The target was a DUF3168 domain-containing protein: MVEKTIKDYLQTSLGIPVRLEEEDNLGNEYVLIEKTGSGAEDHIKRATLAIQSYSMSLYGAAELNERVKEAMEKCIELDDICRCDLNSDYNYTDTSRKKYRYQAVFDIVHY

The starting binder was an antibody Fv: VH: QVQLQQSGAELVKPGASVKLSCKASGYTFTLAAIYWVKQRPGQGLEWIGEILPYNDRTNFNEKFKSKATLTVDKSSSTAYMQLSSLTSEDSAVYYCTRGYNLAYWGQGTLVTVSA VL: DIQMTQSPASLSVSVGETVTITCRASENINDDLAWYQQKQGKSPQLLVYAADTLADGVPSRFSGSGSGTQYSLKINSLQSEDFGSYYCQHYYLPPMTFGGGTKLEIK

Co-folded model of the target and the binder:
Amino acid sequence: MVEKTIKDYLQTSLGIPVRLEEEDNLGNEYVLIEKTGSGAEDHIKRATLAIQSYSMSLYGAAELNERVKEAMEKCIELDDICRCDLNSDYNYTDTSRKKYRYQAVFDIVHY
Amino acid sequence: QVQLQQSGAELVKPGASVKLSCKASGYTFTLAAIYWVKQRPGQGLEWIGEILPYNDRTNFNEKFKSKATLTVDKSSSTAYMQLSSLTSEDSAVYYCTRGYNLAYWGQGTLVTVSA
Amino acid sequence: DIQMTQSPASLSVSVGETVTITCRASENINDDLAWYQQKQGKSPQLLVYAADTLADGVPSRFSGSGSGTQYSLKINSLQSEDFGSYYCQHYYLPPMTFGGGTKLEIK
Repeated sequence: MVEKTIKDYLQTSLGIPVRLEEEDNLGNEYVLIEKTGSGAEDHIKRATLAIQSYSMSLYGAAELNERVKEAMEKCIELDDICRCDLNSDYNYTDTSRKKYRYQAVFDIVHY
Repeated sequence: QVQLQQSGAELVKPGASVKLSCKASGYTFTLAAIYWVKQRPGQGLEWIGEILPYNDRTNFNEKFKSKATLTVDKSSSTAYMQLSSLTSEDSAVYYCTRGYNLAYWGQGTLVTVSA
Repeated sequence: DIQMTQSPASLSVSVGETVTITCRASENINDDLAWYQQKQGKSPQLLVYAADTLADGVPSRFSGSGSGTQYSLKINSLQSEDFGSYYCQHYYLPPMTFGGGTKLEIK
């Protein structure tokens, strides 16, 4: 599962909790990865990952998002990753939970 | 290549303090936490705590919370651990490692507390 | 805090044998589990991370497995250079505790 590969990579790169689903007690700074789409063509797999950066402030979420983008620029060095392209990123504050959040969306081509 | 270079051995008296250093190179220092680990002679490994250089946030094993102080200097890519009120129980090798990816360990710093 | 229970505490085995070392976490750690080898007087060296991923340069006779709370390190066809101490560690949530260690002696 490519989302697990990216989770492990980001967690080791950022040194903070990275998860595939929301959990209690993740602390003040963490990253959540959601696979929002996937497909396959000619035996090559594609995935779209929404990577959400949570922090105690909007500035903190934006800075964590920058660290995520920097780390993701190098994820093609992983054995199974062929391409990793930033699609978009934006302020995605969770008003229902009153949590500051940025979202970066990546298009991944993998085996 | 990623390296963590630690300061040299320390011989110190009970009641004193010591400040150990861990200089990181080969990666972006602010991206990953630095862990500190204690190993007494013939004993296992104990996780002391971590510091994230990005924002100076720390977490400690409760056992070490009053013993250790963790800091960083981003301009020199160096993490520090100060150990206070030293006793013979603090005589150990102290390692630094890169958090969540523990492939990269410093060489260790021997601290000997001797009356 | 998450406790790591590692067994056995020590083993004495011959070259060519197969060894399994186990770690039990007191709660689910979602495969955030590492195995280390430590030779006398040296820093620990990473063997396995993410429960089952072999670190670069580690011989294929080493393998990790498990999930949830139960994890194992297997060493096939032991070599004389494999003696030393072995530790598991979780890195799921602070504190990132270690197992008590396994001393592997080769005869």

The site spanned a helix carrying Lys7, Gln11 and Thr12, the loop after it, and part of a second helix around Arg67. Binder residues are marked heavy or light and numbered sequentially along each chain; all others belong to the target. Every structure and binding outcome here was computed, not measured.

## Design 1: light D31F

The predicted affinity of the light D31F variant came out behind that of the starting antibody, the current lead. Light Asp31, in CDR-L1, had only grazed Lys4, and the variant could not be placed reliably on the target. Phenylalanine may have forfeited a weak attraction to that lysine.

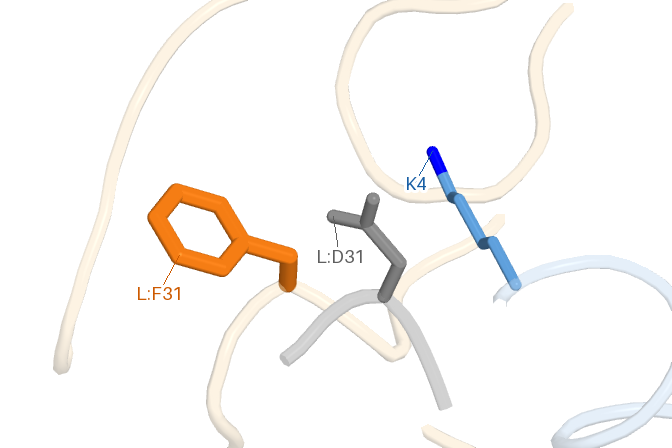
Light D31F beside target Lys4, with the old side chain gray, the new one orange and target residues blue. Dashes in these pictures mark polar contacts in a single prediction; only those that persist from model to model count as bonds in the text.

## Design 2: heavy G99L

In terms of predicted binding, heavy G99L made the binder inferior to the current lead. Heavy Gly99, in CDR-H3, had brushed Thr12, and with leucine no dependable pose emerged. The added side chain perhaps crowded the loop or restricted its backbone.

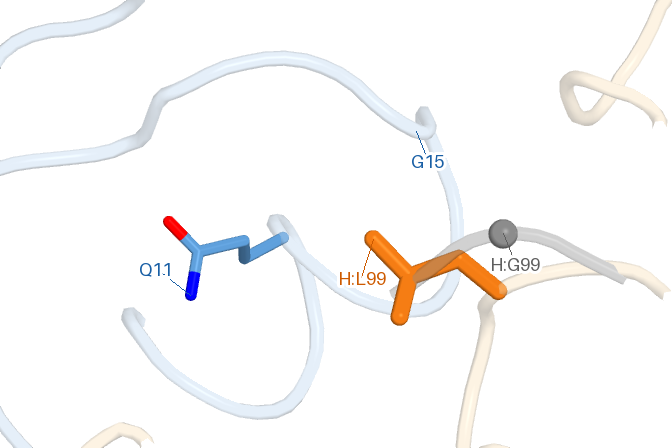
Heavy G99L laid onto the earlier pose, near target Gln11 and Gly15.

## Design 3: heavy Y54Q + light Y92E

With heavy Y54Q + light Y92E, predicted binding deteriorated relative to the current lead. Heavy Tyr54, in CDR-H2, had rested against Glu63 and Arg67, hydrogen-bonding to the glutamate. Light Tyr92, in CDR-L3, had lain against Arg19 and hydrogen-bonded to it and Glu23. Removing both rings left the pose uncertain, and neither mutation could be blamed individually.

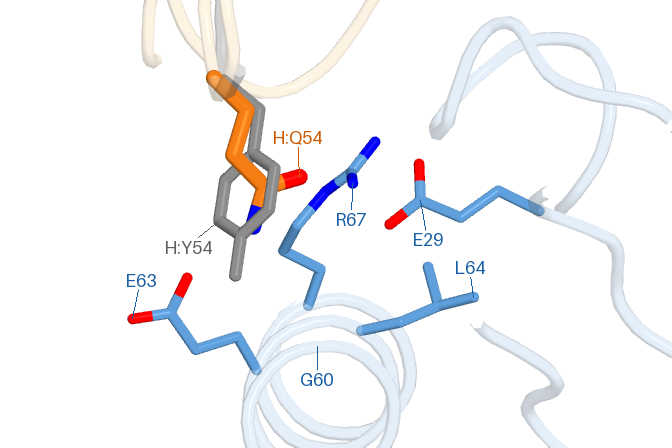
Heavy Y54Q laid onto the earlier pose, near target Glu63 and Arg67.

## Design 4: heavy L52E

Carrying heavy L52E, the modelled complex appeared less stable than the current lead. Heavy Leu52, in CDR-H2, had lightly touched Leu14, Ile16, Glu29 and Arg67. The variant had no trustworthy pose, plausibly because a carboxylate suited neither the hydrophobic neighbors nor Glu29.

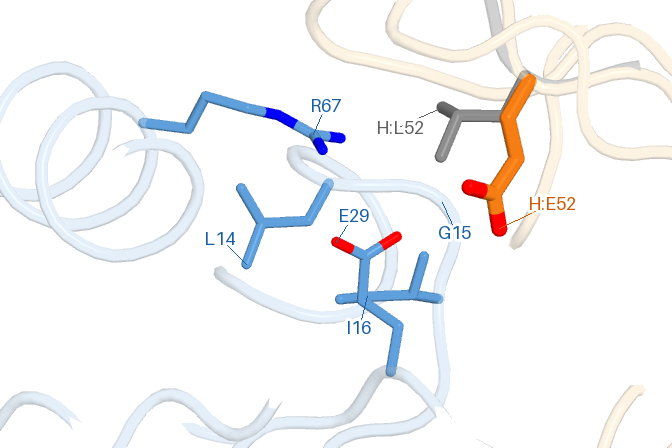
Heavy L52E among target Leu14, Ile16, Glu29 and Arg67.

## Design 5: heavy Y100R

The predicted affinity of heavy Y100R, set against the current lead, came out behind. Heavy Tyr100 had pressed against Gln11, Gly15 and Ile16, whereas the arginine variant found no convincing placement. A flexible, charged side chain was probably a poor substitute for a flat ring on this uncharged patch.

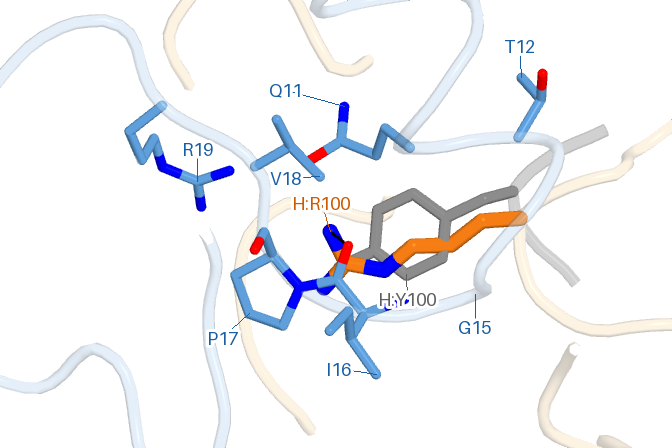
Heavy Y100R near target Gln11, Gly15 and Ile16.

## Design 6: heavy R98L

Heavy R98L made the binder inferior to the current lead in predicted binding. Heavy Arg98 had only skimmed Thr12 and Ser13, so its contacts hardly explained why the pose became unreliable. Arginine at the base of CDR-H3 often supports the loop, and may have done so here.

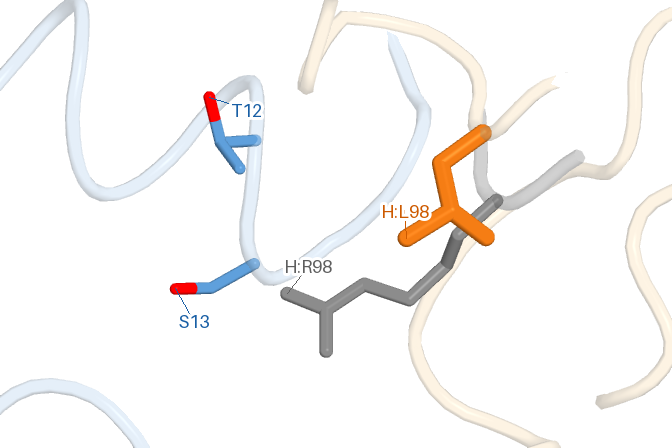
Heavy R98L beside target Thr12 and Ser13.

## Design 7: light L93F

With light L93F, computed binding fell relative to the current lead. Light Leu93 had made glancing contact with Pro17, Arg19 and Asn25. No secure pose was found with phenylalanine, and those faint contacts offered no clear reason.

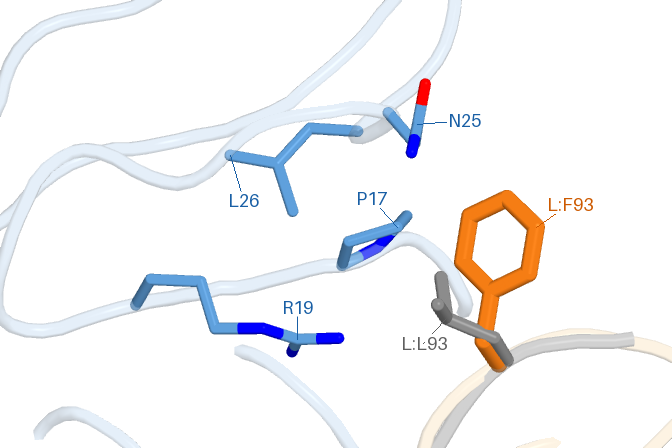
Light L93F laid onto the earlier pose, near target Pro17, Arg19 and Asn25.

## Design 8: heavy R57G + R98W

Carrying heavy R57G + R98W, the predicted complex looked less stable than the current lead. Heavy Arg57, in CDR-H2, had grazed Asn28 and Glu29, and heavy Arg98 had grazed Thr12 and Ser13. The pose became doubtful. This second setback on replacing heavy Arg98 fitted a supporting role, although the glycine could also have contributed.

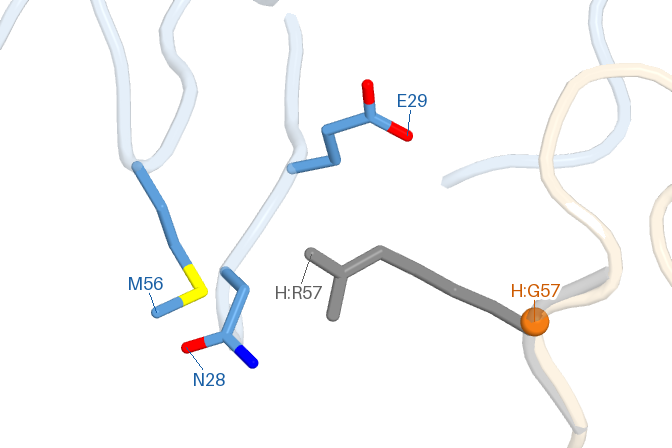
Heavy R57G laid onto the earlier pose, near target Asn28 and Glu29.

## Design 9: heavy N101G

The expected affinity of heavy N101G trailed that of the current lead. Heavy Asn101 had sat against Thr12, and the glycine variant could not be positioned with confidence. Deleting the side chain presumably removed that contact and may have loosened CDR-H3.

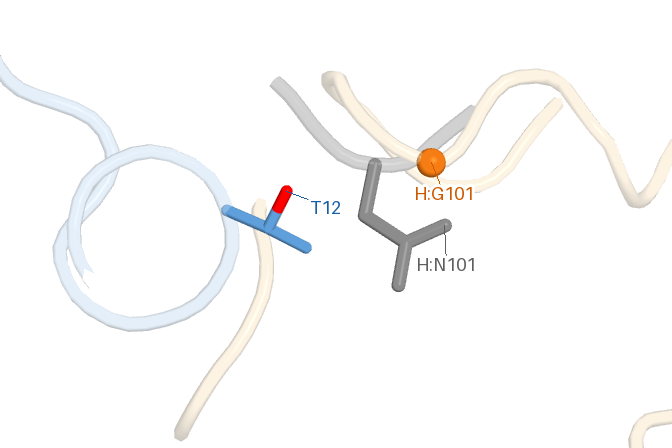
Heavy N101G beside target Thr12.

## Design 10: heavy L31M + A32F

In terms of predicted binding, heavy L31M + A32F made the binder far superior to the current lead. In CDR-H1, heavy Leu31 had leaned on Arg67, while heavy Ala32 had merely skirted Thr12 through Gly15. Now the pose shifted. Heavy Met31 nestled against Tyr9, Ala71 and Lys74 and made a backbone hydrogen bond with Ser13, while heavy Phe32 met Tyr9 and Leu78.

Heavy Thr28 gained hydrogen bonds to Glu77, and heavy Ala33 a backbone hydrogen bond with Thr12. In exchange, heavy Tyr54 left Glu63 and heavy Tyr100 no longer rested on Gln11. Covering a largely hydrophobic patch between the helices probably outweighed those losses, though the credit could not be divided between the mutations. Both were carried forward.

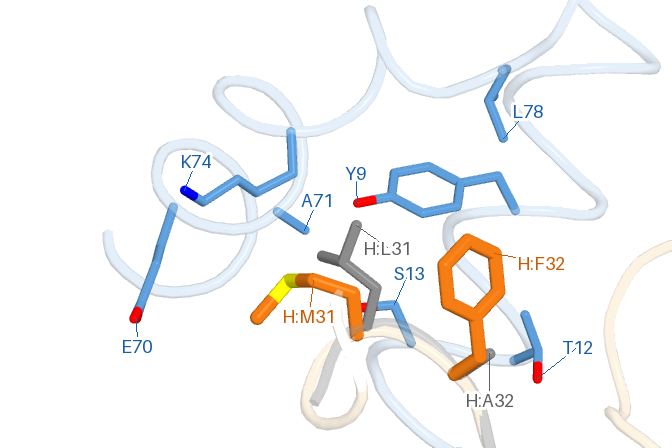
Heavy L31M + A32F near target Tyr9, Ala71, Lys74 and Leu78, with the old binder laid onto the new pose.

## Design 11: light D32E + L93V

With light D32E + L93V, predicted binding deteriorated sharply relative to the current lead. Light Asp32 had formed a salt bridge with Lys7 close to the like-charged Asp8, and light Leu93 had brushed Pro17 and Arg19. No credible pose remained. The longer glutamate might have upset that charge arrangement, but valine could equally have been responsible.

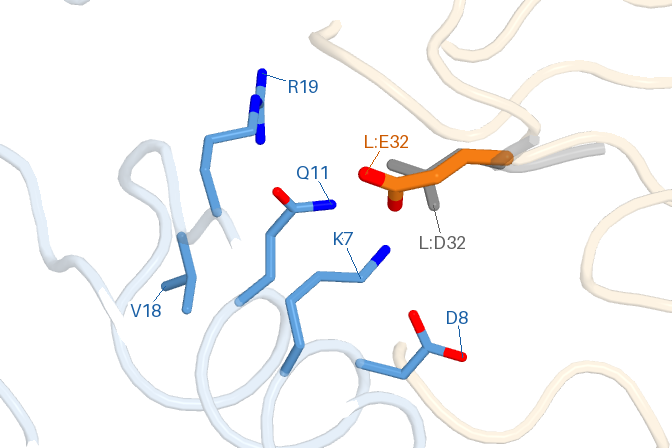
Light D32E laid onto the earlier pose, near target Lys7 and Asp8.

## Design 12: heavy L52I

Carrying heavy L52I, the modelled complex appeared more stable than the current lead. Isoleucine lay against Leu14 and Gly15 just as leucine had, and heavy Arg57 gained packing against Gly15. Branching nearer the backbone may have seated CDR-H2 more snugly while preserving its hydrophobic character. This design became the current lead.

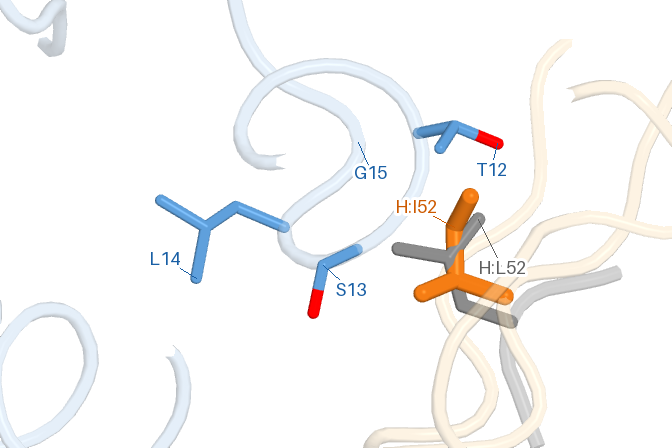
Heavy L52I beside target Leu14 and Gly15.

## Design 13: light Y92L

The predicted affinity of light Y92L came out behind the current lead's. Leucine made a backbone hydrogen bond with Gln11 but gave up tyrosine's contacts with Arg19 and Glu23, and heavy Arg57 lost its packing against Gly15. A flat ring likely matched the arginine better than a branched aliphatic group did.

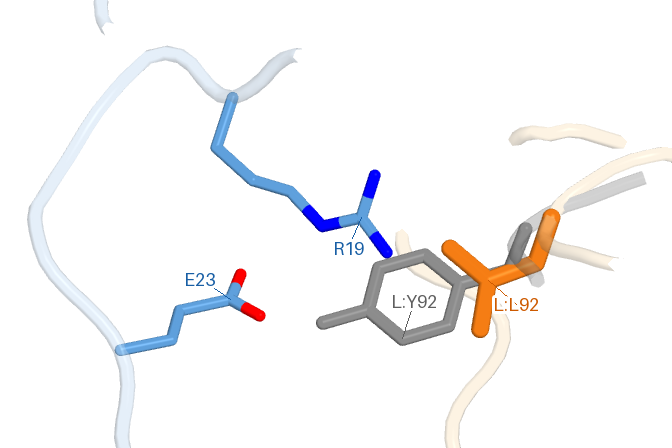
Light Y92L near target Arg19 and Glu23.

## Design 14: heavy I52L + light Y92H

For predicted binding, heavy I52L + light Y92H left the binder inferior to the current lead. Heavy Leu52 still met Leu14 and Gly15, but heavy Arg57 lost its packing and hydrogen bond at Gly15. Light His92 kept the Arg19 contacts and added a hydrogen bond there, while losing the one to Glu23. Undoing the isoleucine gain was a plausible cause, though this pair alone could not establish it.

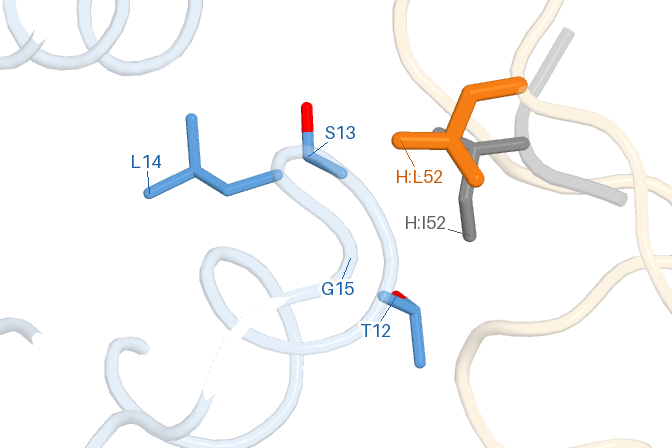
Heavy I52L beside target Leu14 and Gly15.

## Design 15: heavy R57K

With heavy R57K, predicted binding stayed about level with the current lead. Lysine retained the hydrogen bond to the Gly15 backbone but lost arginine's packing against Gly15 and Ile16 and its salt bridge with Glu29. It also shed a close approach to the like-charged Arg67, which may have compensated. Arginine was kept.

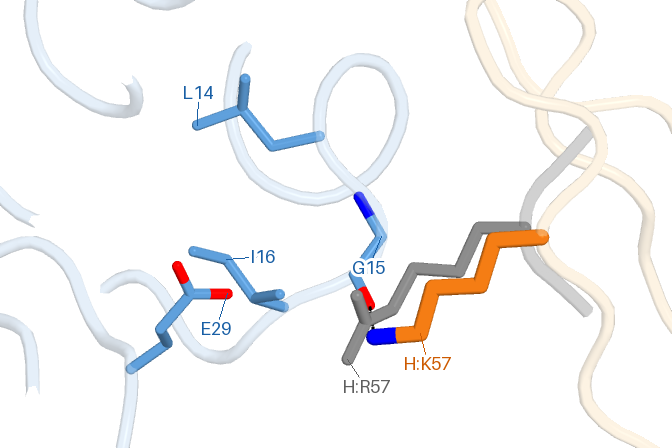
Heavy R57K near target Gly15, Ile16 and Glu29.

## Design 16: heavy N55D

Carrying heavy N55D, the computed complex appeared more stable than the current lead. Heavy Asn55 had only grazed Leu14 and Arg67, aspartate made no persistent target contact, and heavy Arg57 lost its hydrogen bond to Gly15. The contacts therefore did not explain the gain; longer-range attraction to Arg67 was one possibility. The mutation was carried forward.

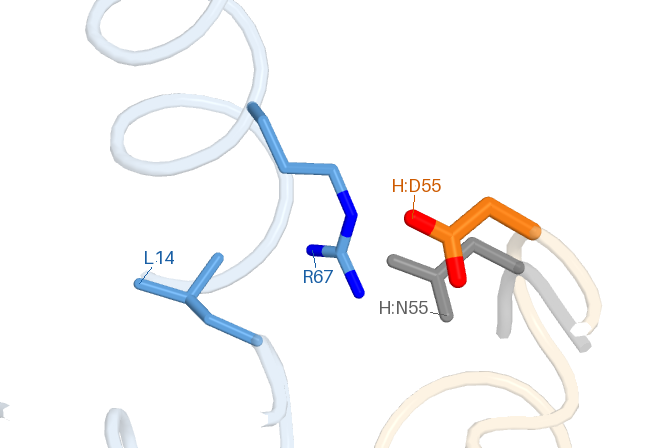
Heavy N55D near target Leu14 and Arg67.

## Design 17: light T53S

The predicted affinity of light T53S came out about even with the current lead. Neither threonine nor serine at this CDR-L2 position touched the target consistently, so losing a methyl group presumably mattered little. Threonine stayed.

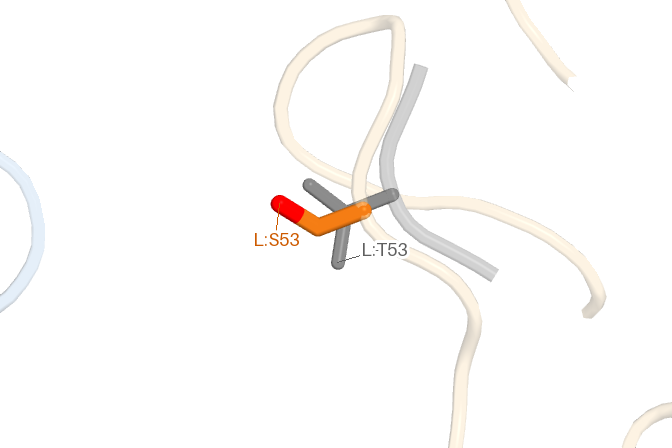
Light T53S, with no target residue close enough to be drawn.

## Design 18: light Y92H

In terms of predicted binding, light Y92H put the binder on par with the current lead, and it was not adopted. Histidine preserved the packing and backbone hydrogen bond with Arg19 but lost the bond to Glu23, suggesting that the ring mattered more than tyrosine's hydroxyl. This also pointed toward heavy I52L as the liability in design 14, although that design lacked heavy Asp55.

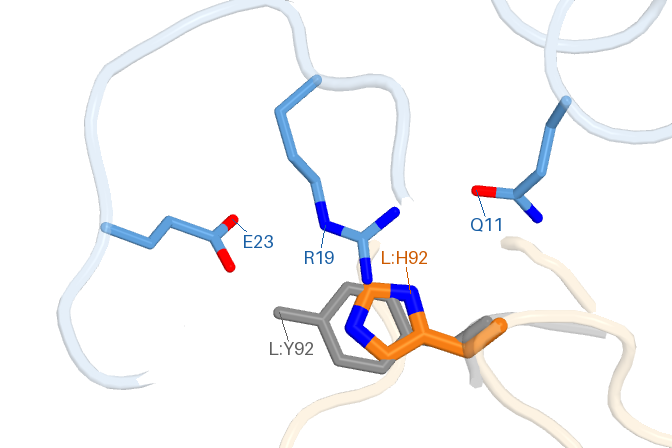
Light Y92H near target Gln11, Arg19 and Glu23.

## The final design and what the target favored

The best overall was design 16, carrying heavy L31M + A32F + L52I + N55D and predicted to bind far better than the starting antibody: VH: QVQLQQSGAELVKPGASVKLSCKASGYTFTMFAIYWVKQRPGQGLEWIGEIIPYDDRTNFNEKFKSKATLTVDKSSSTAYMQLSSLTSEDSAVYYCTRGYNLAYWGQGTLVTVSA VL: DIQMTQSPASLSVSVGETVTITCRASENINDDLAWYQQKQGKSPQLLVYAADTLADGVPSRFSGSGSGTQYSLKINSLQSEDFGSYYCQHYYLPPMTFGGGTKLEIK

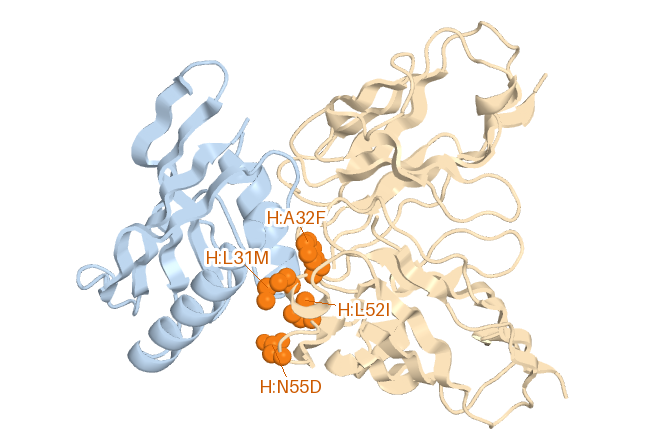
The final complex, with the target pale blue, the binder pale orange and the changed side chains as orange spheres.

The predictions favored large hydrophobic side chains, methionine and phenylalanine together, at heavy 31 and 32, covering Tyr9, Ala71, Lys74 and Leu78. Heavy Tyr100 shared that patch, with hydrogen bonds from heavy Thr28 to Glu77 and heavy Ala33 to Thr12 alongside, while heavy Tyr54 lay against Arg67 and Glu70. Isoleucine was preferred at heavy 52 against Leu14 and Gly15, aspartate at heavy 55, and either arginine or lysine served at heavy 57. The best models also kept light Asp32 opposite Lys7 and an aromatic ring at light 92 against Arg19.

The predictions argued against leucine at light 92 and the light D32E + L93V pair. Judged only from the starting pose, they also discouraged glutamate at heavy 52, phenylalanine at light 31 or 93, and the replacements tried at heavy 98 through 101, where even lightly contacting residues may have held CDR-H3 in shape.